Editing an antibody Fv against the toxin RelE

The target is the addiction module toxin RelE from Actinomycetes: MTWQIELDDDARKALRKLDKPTAQRIVKKLREVEALADPTDMGKPLTANRAGFWVYRVGDYRLVCDIQFGRLVVLVIEVQHRSENYR

The starting Fv, numbered sequentially along each chain, is: VH: QVQLVQSGAEVKKPGSSVKVSCKASGGTLSNYRVGWVRQAPGQGLEWVGSVKPILGTPNYARKFQGRVTITADKSSNIAYMELTSLRFEDTAVYYCARAGSDRVSIDDLYSSSGMDVWGQGTTVTVSS VL: QSALTQPPSASGSPGQSVTISCTGTYNIIGISDDISWYQQHAGKVPKLMIFEVSNRPSGVPDRFSGSKSGNTASLTVSGLQAEDEADYYCSSYNVFSGKWVFGGGTKLTVL

The predicted pose of the binder on its target:
Amino acid sequence: MTWQIELDDDARKALRKLDKPTAQRIVKKLREVEALADPTDMGKPLTANRAGFWVYRVGDYRLVCDIQFGRLVVLVIEVQHRSENYR
Amino acid sequence: QVQLVQSGAEVKKPGSSVKVSCKASGGTLSNYRVGWVRQAPGQGLEWVGSVKPILGTPNYARKFQGRVTITADKSSNIAYMELTSLRFEDTAVYYCARAGSDRVSIDDLYSSSGMDVWGQGTTVTVSS
Amino acid sequence: QSALTQPPSASGSPGQSVTISCTGTYNIIGISDDISWYQQHAGKVPKLMIFEVSNRPSGVPDRFSGSKSGNTASLTVSGLQAEDEADYYCSSYNVFSGKWVFGGGTKLTVL
């Protein structure tokens, strides 16, 4: 059994909009997560109103994920940039 | 086949509130964004706001900030839009719509859609 | 007014082609990959015709096409048919803000 990475529509759109080197670094990180026995080893849990979700960091980007242990899926639901330009 | 079914028509007085529901059948809302779009009589489409049910965090058009609350109950597959302090100009048909596509693997980045499934609309009439 | 400007009307005869424009700013149209077009017949709910500038959902005829140049997106309806008579709306979605904007709409008349 191996973990699978899935992307929701917003995450996919965000990756397609990024410059290619940045998108490749994010995909590389997700492939590394996919290869783990336990995907939480590379992630940080979120707290408060986002408790239950996990984040992976790639440069200036954070990947908000739902780790679905029953399905062995890491679902990427949001790609955030640290910059104020995202809100 | 995914369908969005909205609550029935409402007649409201100025200053009151309305809460419209949007229930998905034949599919899920949890991985999608649910948008709310209104259309006043004889007018165009106007985005009110949206929510991504898996996260629960809404986004609102600036015009409605402070008067609208958009929520979702991902377990029951229902989204809600509540608009308060109603005015005559809030008279419109309010649509919910699902935006996005099914989840995809990291190997398939080309699957996408806009607002591909729309509810039947809920007529809200504000009159004294 | 809407941040996306469409002509209020357009017309053509059966078999002709009609192009409807949607003009915005650089940040709303110029750099956006998430531009969609919706068709709405009188008294009906809107229907997605084009997404991501130029893609057609399954079941939408290939005579509907979308494109973008600079800050203007375009919907072209070729081989015009009577049932194409409807209102047409463009929209832009910003994936990072989670916000949508719609154009004011274009009434397409088939002569």
């Amino acid at each position: 059994m191996t973990w699978q990475i899935e992307l929701d529509d917003d995450a996919r759109k965000a990756l397609r909009k990024l410059d290619k080197p940045t998108a490749q670094r994010i995909v590389k990180k997700l492939r590394e997560v996919e290869a783990l026995a336990d995907p939480t080893d590379m992630g940080k849990p979120l707290t408060a109103n986002r408790a239950g979700f996990w984040v992976y960091r790639v440069g200036d980007y954070r990947l908000v994920c739902d780790i679905q242990f029953g399905r062995l899926v890491v679902l990427v639901i949001e790609v955030q940039h640290r910059s104020e330009n995202y809100r | 086949q995914v369908q969005l079914v909205q609550s029935g028509a409402e007649v409201k007085k100025p200053g009151s509130s309305v809460k419209v529901s949007c229930k998905a059948s034949g599919g899920t809302l949890s991985n999608y964004r649910v948008g709310w779009v209104r259309q006043a009589p004889g007018q165009g489409l106007e985005w009110v706001g949206s929510v991504k049910p898996i996260l629960g965090t809404p986004n609102y058009a600036r015009k409605f900030q402070g008067r609208v609350t958009i929520t979702a109950d991902k377990s029951s597959n229902i989204a809600y839009m509540e608009l308060t302090s109603l005015r005559f100009e809030d008279t419109a048909v309010y649509y919910c719509a699902r935006a996005g596509s099914d989840r995809v693997s990291i190997d398939d980045l080309y699957s996408s859609s806009g607002m591909d499934v729309w509810g039947q609309g809920t007529t809200v009439t504000v009159s004294s | 007014q809407s941040a996306l400007t469409q002509p209020p009307s357009a017309s053509g005869s059966p078999g002709q082609s009609v192009t409807i424009s949607c003009t915005g700013t650089y940040n709303i149209i110029g750099i956006s990959d998430d531009i969609s077009w919706y068709q709405q017949h009188a008294g009906k709910v809107p229907k997605l015709m084009i997404f991501e500038v130029s893609n057609r959902p399954s079941g939408v005829p290939d005579r509907f096409s979308g494109s973008k140049s600079g800050n203007t997106a375009s919907l072209t309806v070729s081989g015009l048919q009577a049932e194409d008579e409807a209102d047409y709306y463009c929209s832009s979605y910003n994936v990072f803000s989670g916000k949508w904007v719609f154009g004011g709409g274009t009434k397409l008349t088939v002569l």

Nothing here is measured; all structures and effects on binding are model predictions.

The first mutant carries heavy-chain L109I, S111P and S112D. All three original residues hydrogen-bond to target Arg12, Leu109 and Ser111 through their backbones. Leu109 also lies against target Arg12 and Arg16, and Ser112 bonds to target Asp9. Against the starting design, the edits are predicted to make a poorer binder, so the start remains the working design. No reliable pose emerges, but proline may distort the loop, and the new aspartate may repel Asp9.

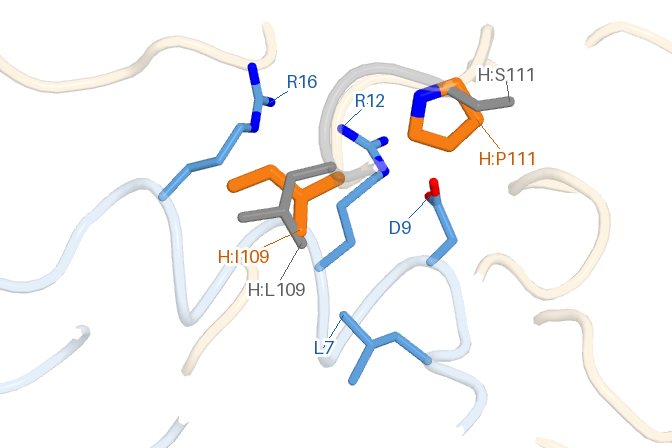
Heavy-chain L109I and S111P near target Arg12 and Arg16, with old side chains gray, new ones orange and target residues blue. Each close-up shows one of several predicted models, with close polar atoms joined by dashes; a bond that most other predictions lack is treated as absent in the text.

Heavy-chain A99G and S111G come with light-chain I28D. Only Ser111 has a steady contact, its backbone bond to target Arg12. The complex is likely looser than with the working design. Its geometry is uncertain, though added glycines could make CDR-H3 too flexible.

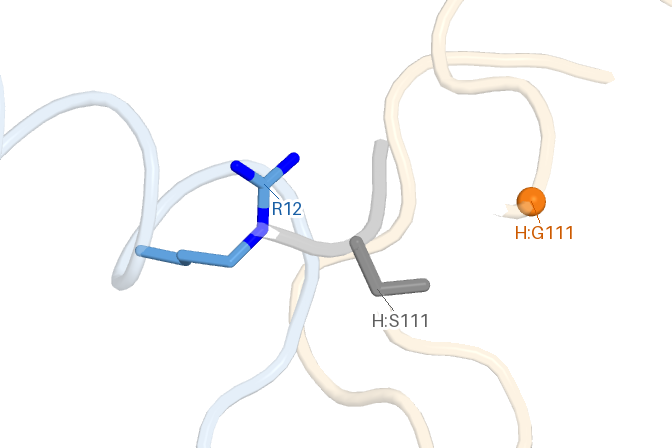
Heavy-chain S111G, laid onto the earlier pose, near target Arg12.

Next are heavy-chain K52N and L109N with light-chain Y93K. Lys52 forms salt bridges with target Asp8 and Asp10, Leu109 meets target Arg12 and Arg16, and Tyr93 touches target Asp10 and Lys13. Following these edits, predicted binding is greatly impaired. The model cannot place the mutant confidently; plausibly, neutral asparagine cannot replace lysine between acidic groups, and the new lysine repels Lys13.

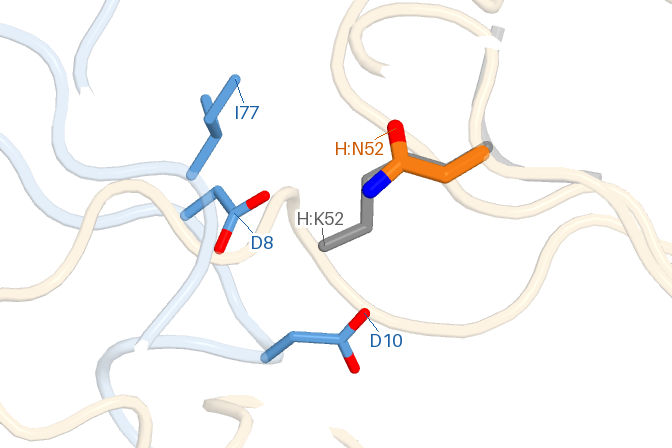
Heavy-chain K52N, laid onto the earlier pose, near target Asp8, Asp10 and Ile77.

Heavy-chain I106M changes a residue nestled against target Ile5, Val27 and Leu30, while light-chain S97Y replaces one that grazes target Arg87. For this pair, predicted binding roughly holds. Met106 touches target Ile5, Leu7 and Arg31, and Tyr97 hydrogen-bonds to target Glu84. Gains and losses may cancel, and neither edit is kept.

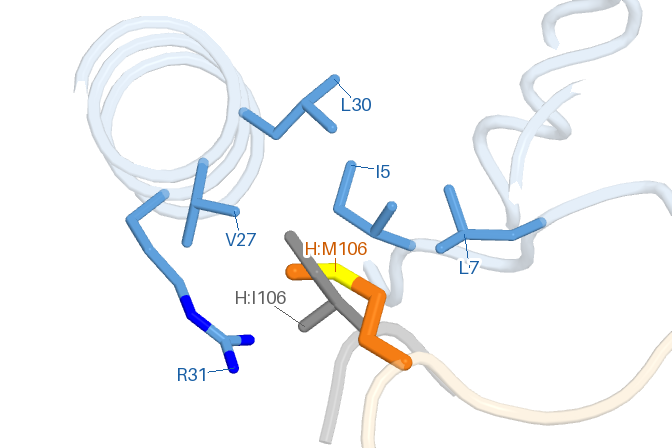
Heavy-chain I106M among target Ile5, Leu7, Val27, Leu30 and Arg31.

Heavy-chain I54L alters a CDR-H2 residue resting on target Phe53, Asp66 and Ile77. Engineered into the working design, it is predicted to preserve binding. Leucine retains Phe53 and Ile77, suggesting that a similarly sized hydrophobic group serves about equally well. Ile54 stays.

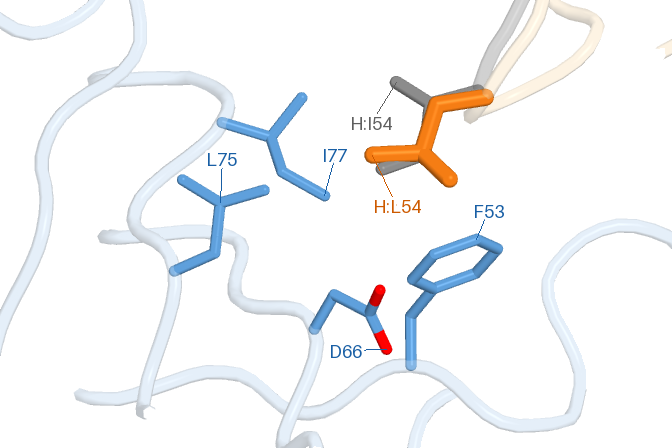
Heavy-chain I54L beside target Phe53, Asp66 and Ile77.

Heavy-chain T57L and light-chain S97R replace residues that only brush target Arg50 and Arg87, respectively. From what the model says, they likely diminish binding. There is no dependable pose to inspect, but the new arginine might repel Arg87.

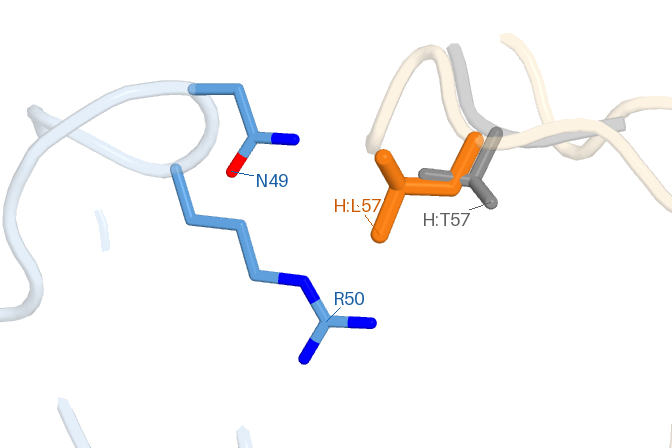
Heavy-chain T57L near target Asn49 and Arg50.

Heavy-chain S112Y joins light-chain Y93E and F96M. Ser112 bonds to target Asp9 and Arg12, Tyr93 bonds to target Asp10, and Phe96 lies against target Ala14 and Lys17. The edits are predicted to leave a poorer binder than the working design. The pose is unresolved; a glutamate near Asp10 and the loss of both rings are possible causes.

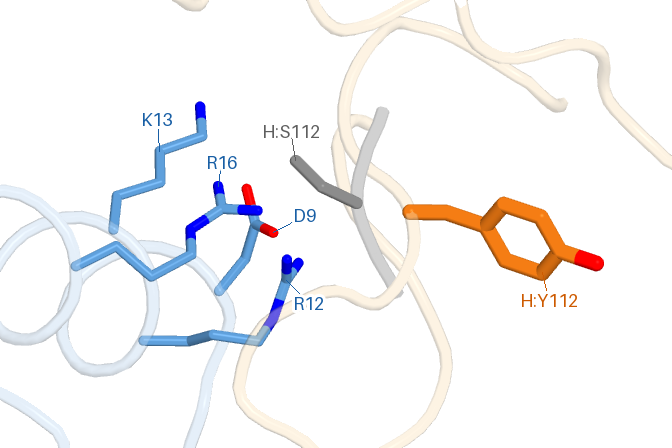
Heavy-chain S112Y near target Asp9, Arg12, Lys13 and Arg16.

Heavy-chain L55K is paired with light-chain F96Y. Leu55 contacts target Arg50, Phe53 and Ile77, and Phe96 contacts target Ala14 and Lys17. The resulting complex is likely looser. No trustworthy pose results, but lysine seems ill suited to a hydrophobic patch bordered by arginine.

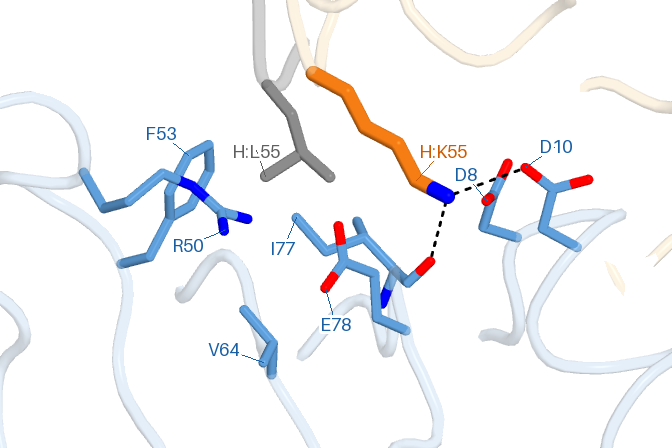
Heavy-chain L55K near target Arg50, Phe53 and Ile77.

Heavy-chain S111D alone changes the serine whose backbone bonds to target Arg12. Following this edit, predicted binding is impaired, and the pose is uncertain. An acid near arginine looks attractive, but since proline and glycine here also appear in poorer mutants, serine may help shape the loop.

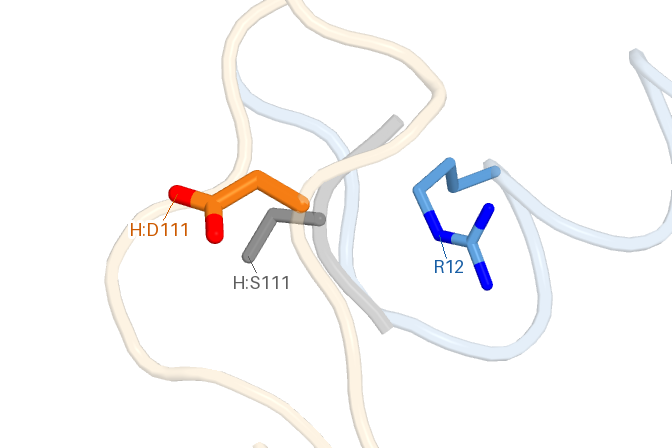
Heavy-chain S111D near target Arg12.

Heavy-chain R103Y replaces an arginine that forms a salt bridge with target Glu6 but sits close to target Arg71. With this edit, predicted binding improves, and Tyr103 enters the working design. It settles against target Leu7, Asp8 and Leu75. Hydrophobic contact and relief from charge repulsion probably outweigh the lost salt bridge.

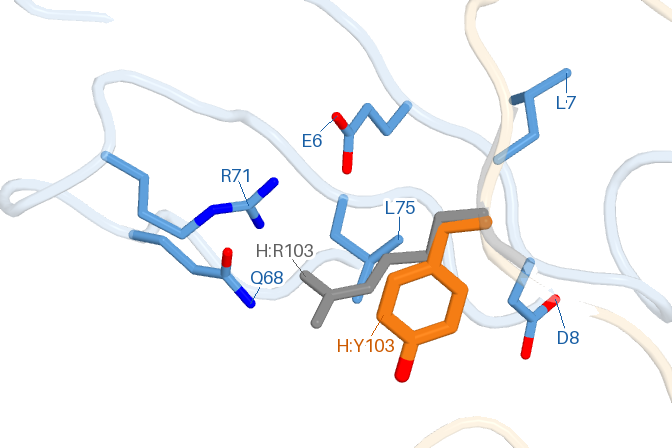
Heavy-chain R103Y among target Glu6, Leu7, Asp8, Arg71 and Leu75.

Heavy-chain V104M and I106D accompany light-chain V95L. Val104 and Ile106 pair backbone to backbone with target Leu7 and Ile5, Ile106 also touches target Val27 and Leu30, and Val95 meets target Asp10, Lys13 and Ala14. Engineered into the working design, the edits are predicted to loosen binding sharply. No pose is well supported, but burying aspartate among hydrophobic residues is probably costly.

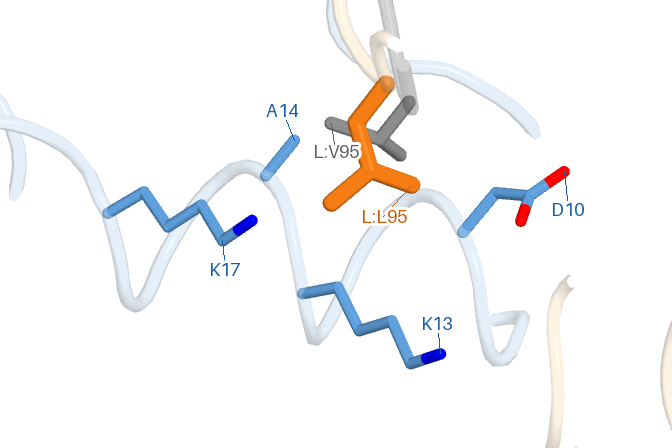
Light-chain V95L near target Asp10, Lys13, Ala14 and Lys17.

Heavy-chain S30R and light-chain G98F change residues without steady target contacts. According to the model, they likely enhance binding, and both are carried forward. Arg30 just reaches target Asp66, while Phe98 lies against target Asp10 and Glu78, and heavy-chain Arg33 gains a salt bridge to Glu78. The ring may fill empty space, although neither edit is tested alone.

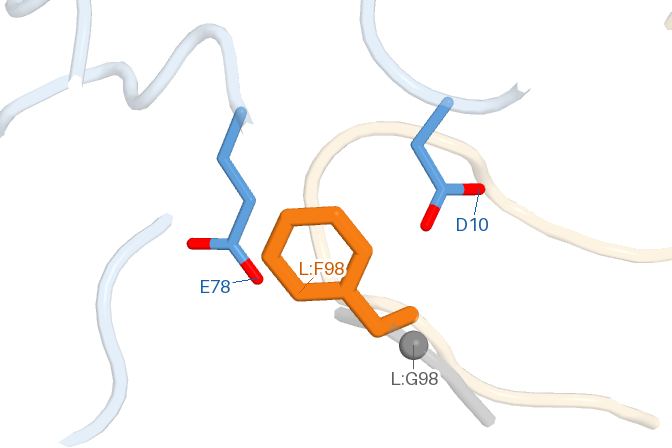
Light-chain G98F beside target Asp10 and Glu78.

Heavy-chain I54V comes with light-chain F96W. Ile54 touches target Phe53 and Ile77, and Phe96 now sits among target Ala14, Lys17, Leu18, Tyr61 and Glu84. Against the working design, the pair is predicted to make a poorer binder. Valine keeps the same partners, and tryptophan trades Glu84 for target Val79. These contacts explain little, so the problem may be fit.

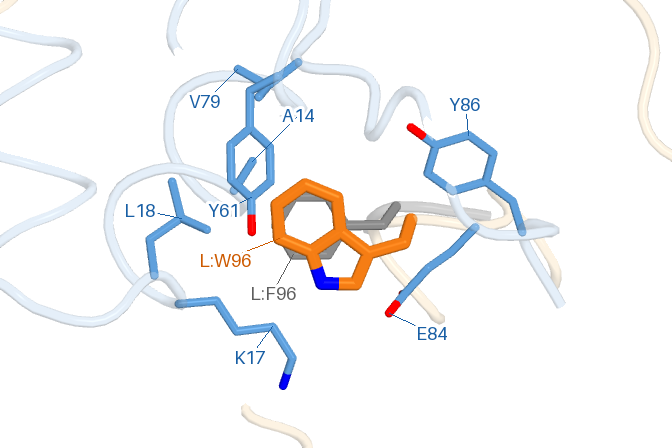
Light-chain F96W among target Ala14, Lys17, Leu18, Tyr61, Val79 and Glu84.

Heavy-chain K52E and L55F are combined with light-chain S32F. Lys52 bridges target Asp8 and Asp10, Leu55 covers target Phe53, Val64, Ile77 and Glu78, and Ser32 skims target Lys17. The complex is likely far looser. Its structure is unsettled, but reversing the charge beside the aspartates would be expected to turn attraction into repulsion.

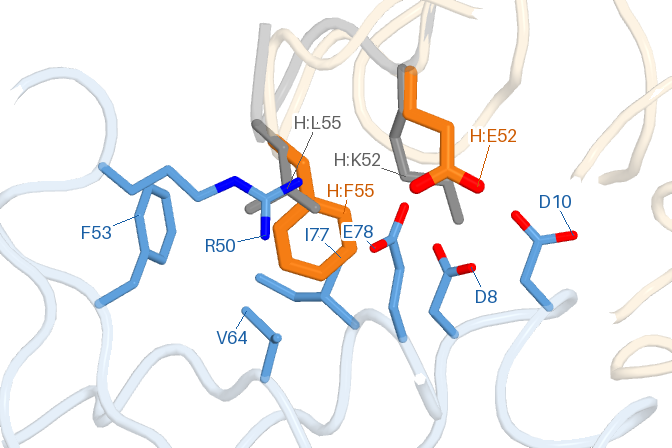
Heavy-chain L55F and K52E, laid onto the earlier pose, near target Asp8, Asp10, Phe53 and Ile77.

Heavy-chain I54F enlarges the residue against target Phe53 and Ile77. Following this edit, the complex shows impaired binding in the model. The ring keeps both partners and adds target Asp66, so more contact need not help. Taken with the leucine and valine mutants, this suggests a site suited to isoleucine's size.

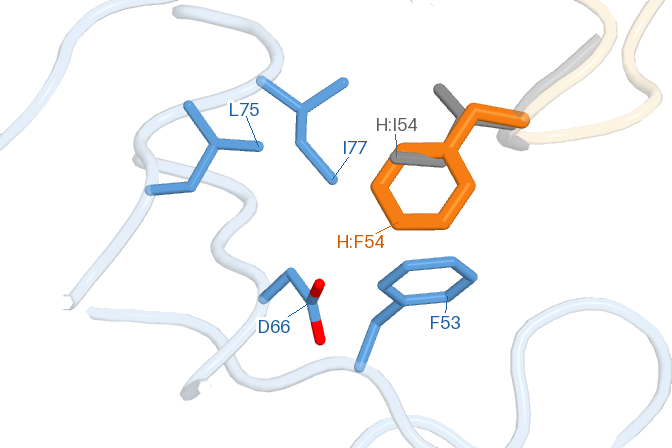
Heavy-chain I54F beside target Phe53, Asp66 and Ile77.

Light-chain F96H changes the ring lodged among target Ala14, Lys17, Leu18, Tyr61 and Glu84. Here predicted binding worsens. Histidine makes only glancing contact with target Lys17 and Gln80, and heavy-chain Arg33 loses its bridge to target Glu78. A smaller, more polar ring probably fills this largely hydrophobic pocket poorly.

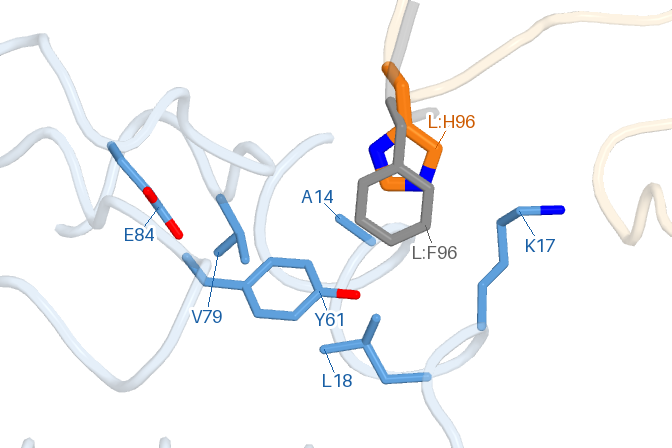
Light-chain F96H near target Ala14, Lys17, Leu18 and Tyr61.

Heavy-chain S105F joins light-chain E52G and F96Y. Ser105 brushes target Ile5, Glu52 forms salt bridges with target Arg12 and Arg16, and Phe96 occupies its pocket. Built into the working design, the edits are predicted to loosen binding greatly. No convincing pose appears; glycine cannot make those salt bridges, though the other edits may contribute.

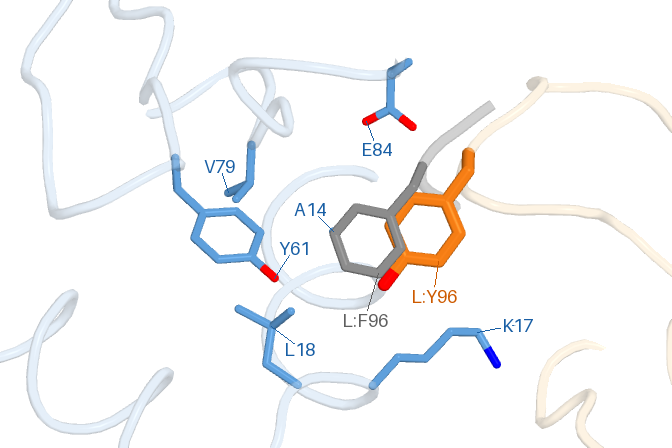
Light-chain F96Y near target Ala14, Lys17, Leu18 and Tyr61.

Heavy-chain A99S, D108N and S112G all lie in CDR-H3. Asp108 grazes target Arg12, while Ala99 and, by now, Ser112 lack steady contacts. From what the model says, the edits likely enhance binding, and all are kept. Only Gly112 touches the target, lightly, at Asp9 and Arg12. The contacts do not explain the gain, which might reflect loop shape.

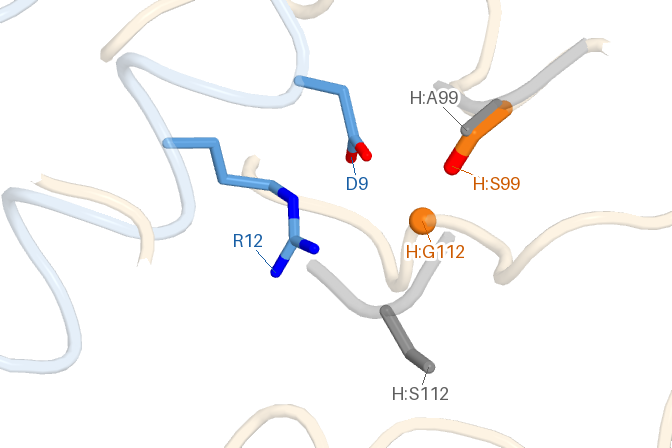
Heavy-chain S112G and A99S near target Asp9 and Arg12, with the old binder laid onto the new pose.

The best design carries heavy-chain S30R, A99S, R103Y, D108N and S112G with light-chain G98F. It is predicted to bind far better than the start, with moderate confidence in the modelled interface.

Its sequence is: VH: QVQLVQSGAEVKKPGSSVKVSCKASGGTLRNYRVGWVRQAPGQGLEWVGSVKPILGTPNYARKFQGRVTITADKSSNIAYMELTSLRFEDTAVYYCARSGSDYVSIDNLYSGSGMDVWGQGTTVTVSS VL: QSALTQPPSASGSPGQSVTISCTGTYNIIGISDDISWYQQHAGKVPKLMIFEVSNRPSGVPDRFSGSKSGNTASLTVSGLQAEDEADYYCSSYNVFSFKWVFGGGTKLTVL

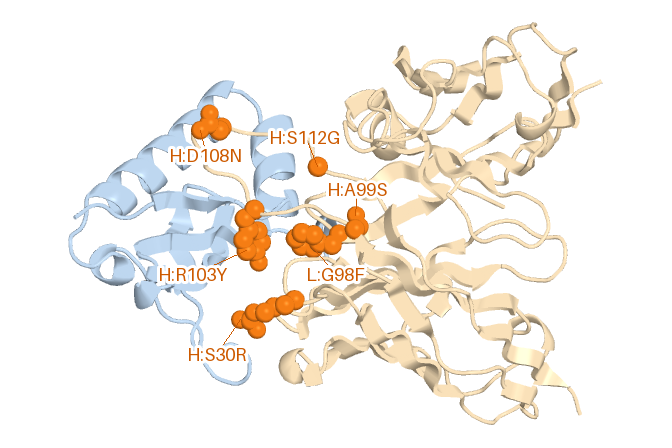
The final complex, with the target pale blue, the binder pale orange and changed side chains as orange spheres.

For this target, the predictions favor a CDR-H3 that pairs its backbone with target Ile5 and Leu7, using a hydrophobic side chain at heavy-chain 106 and tyrosine at heavy-chain 103. They favor medium-sized aliphatic residues at heavy-chain 54 and 55 against target Phe53 and Ile77, phenylalanine at light-chain 96 beside target Leu18 and Tyr61, and probably another at light-chain 98.

The favored designs also match charges: heavy-chain Arg33 and Lys52 face the acidic patch of target Asp8, Asp10 and Glu78, while heavy-chain Asp107 and light-chain Asp34 and Glu52 meet target Arg31, Lys13, Arg12 and Arg16. The predictions argue against removing those charges, putting charge into the hydrophobic patches, adding bulk at heavy-chain 54, or replacing heavy-chain Ser111 or light-chain Phe96. Advice drawn from mutants with several edits is the least certain.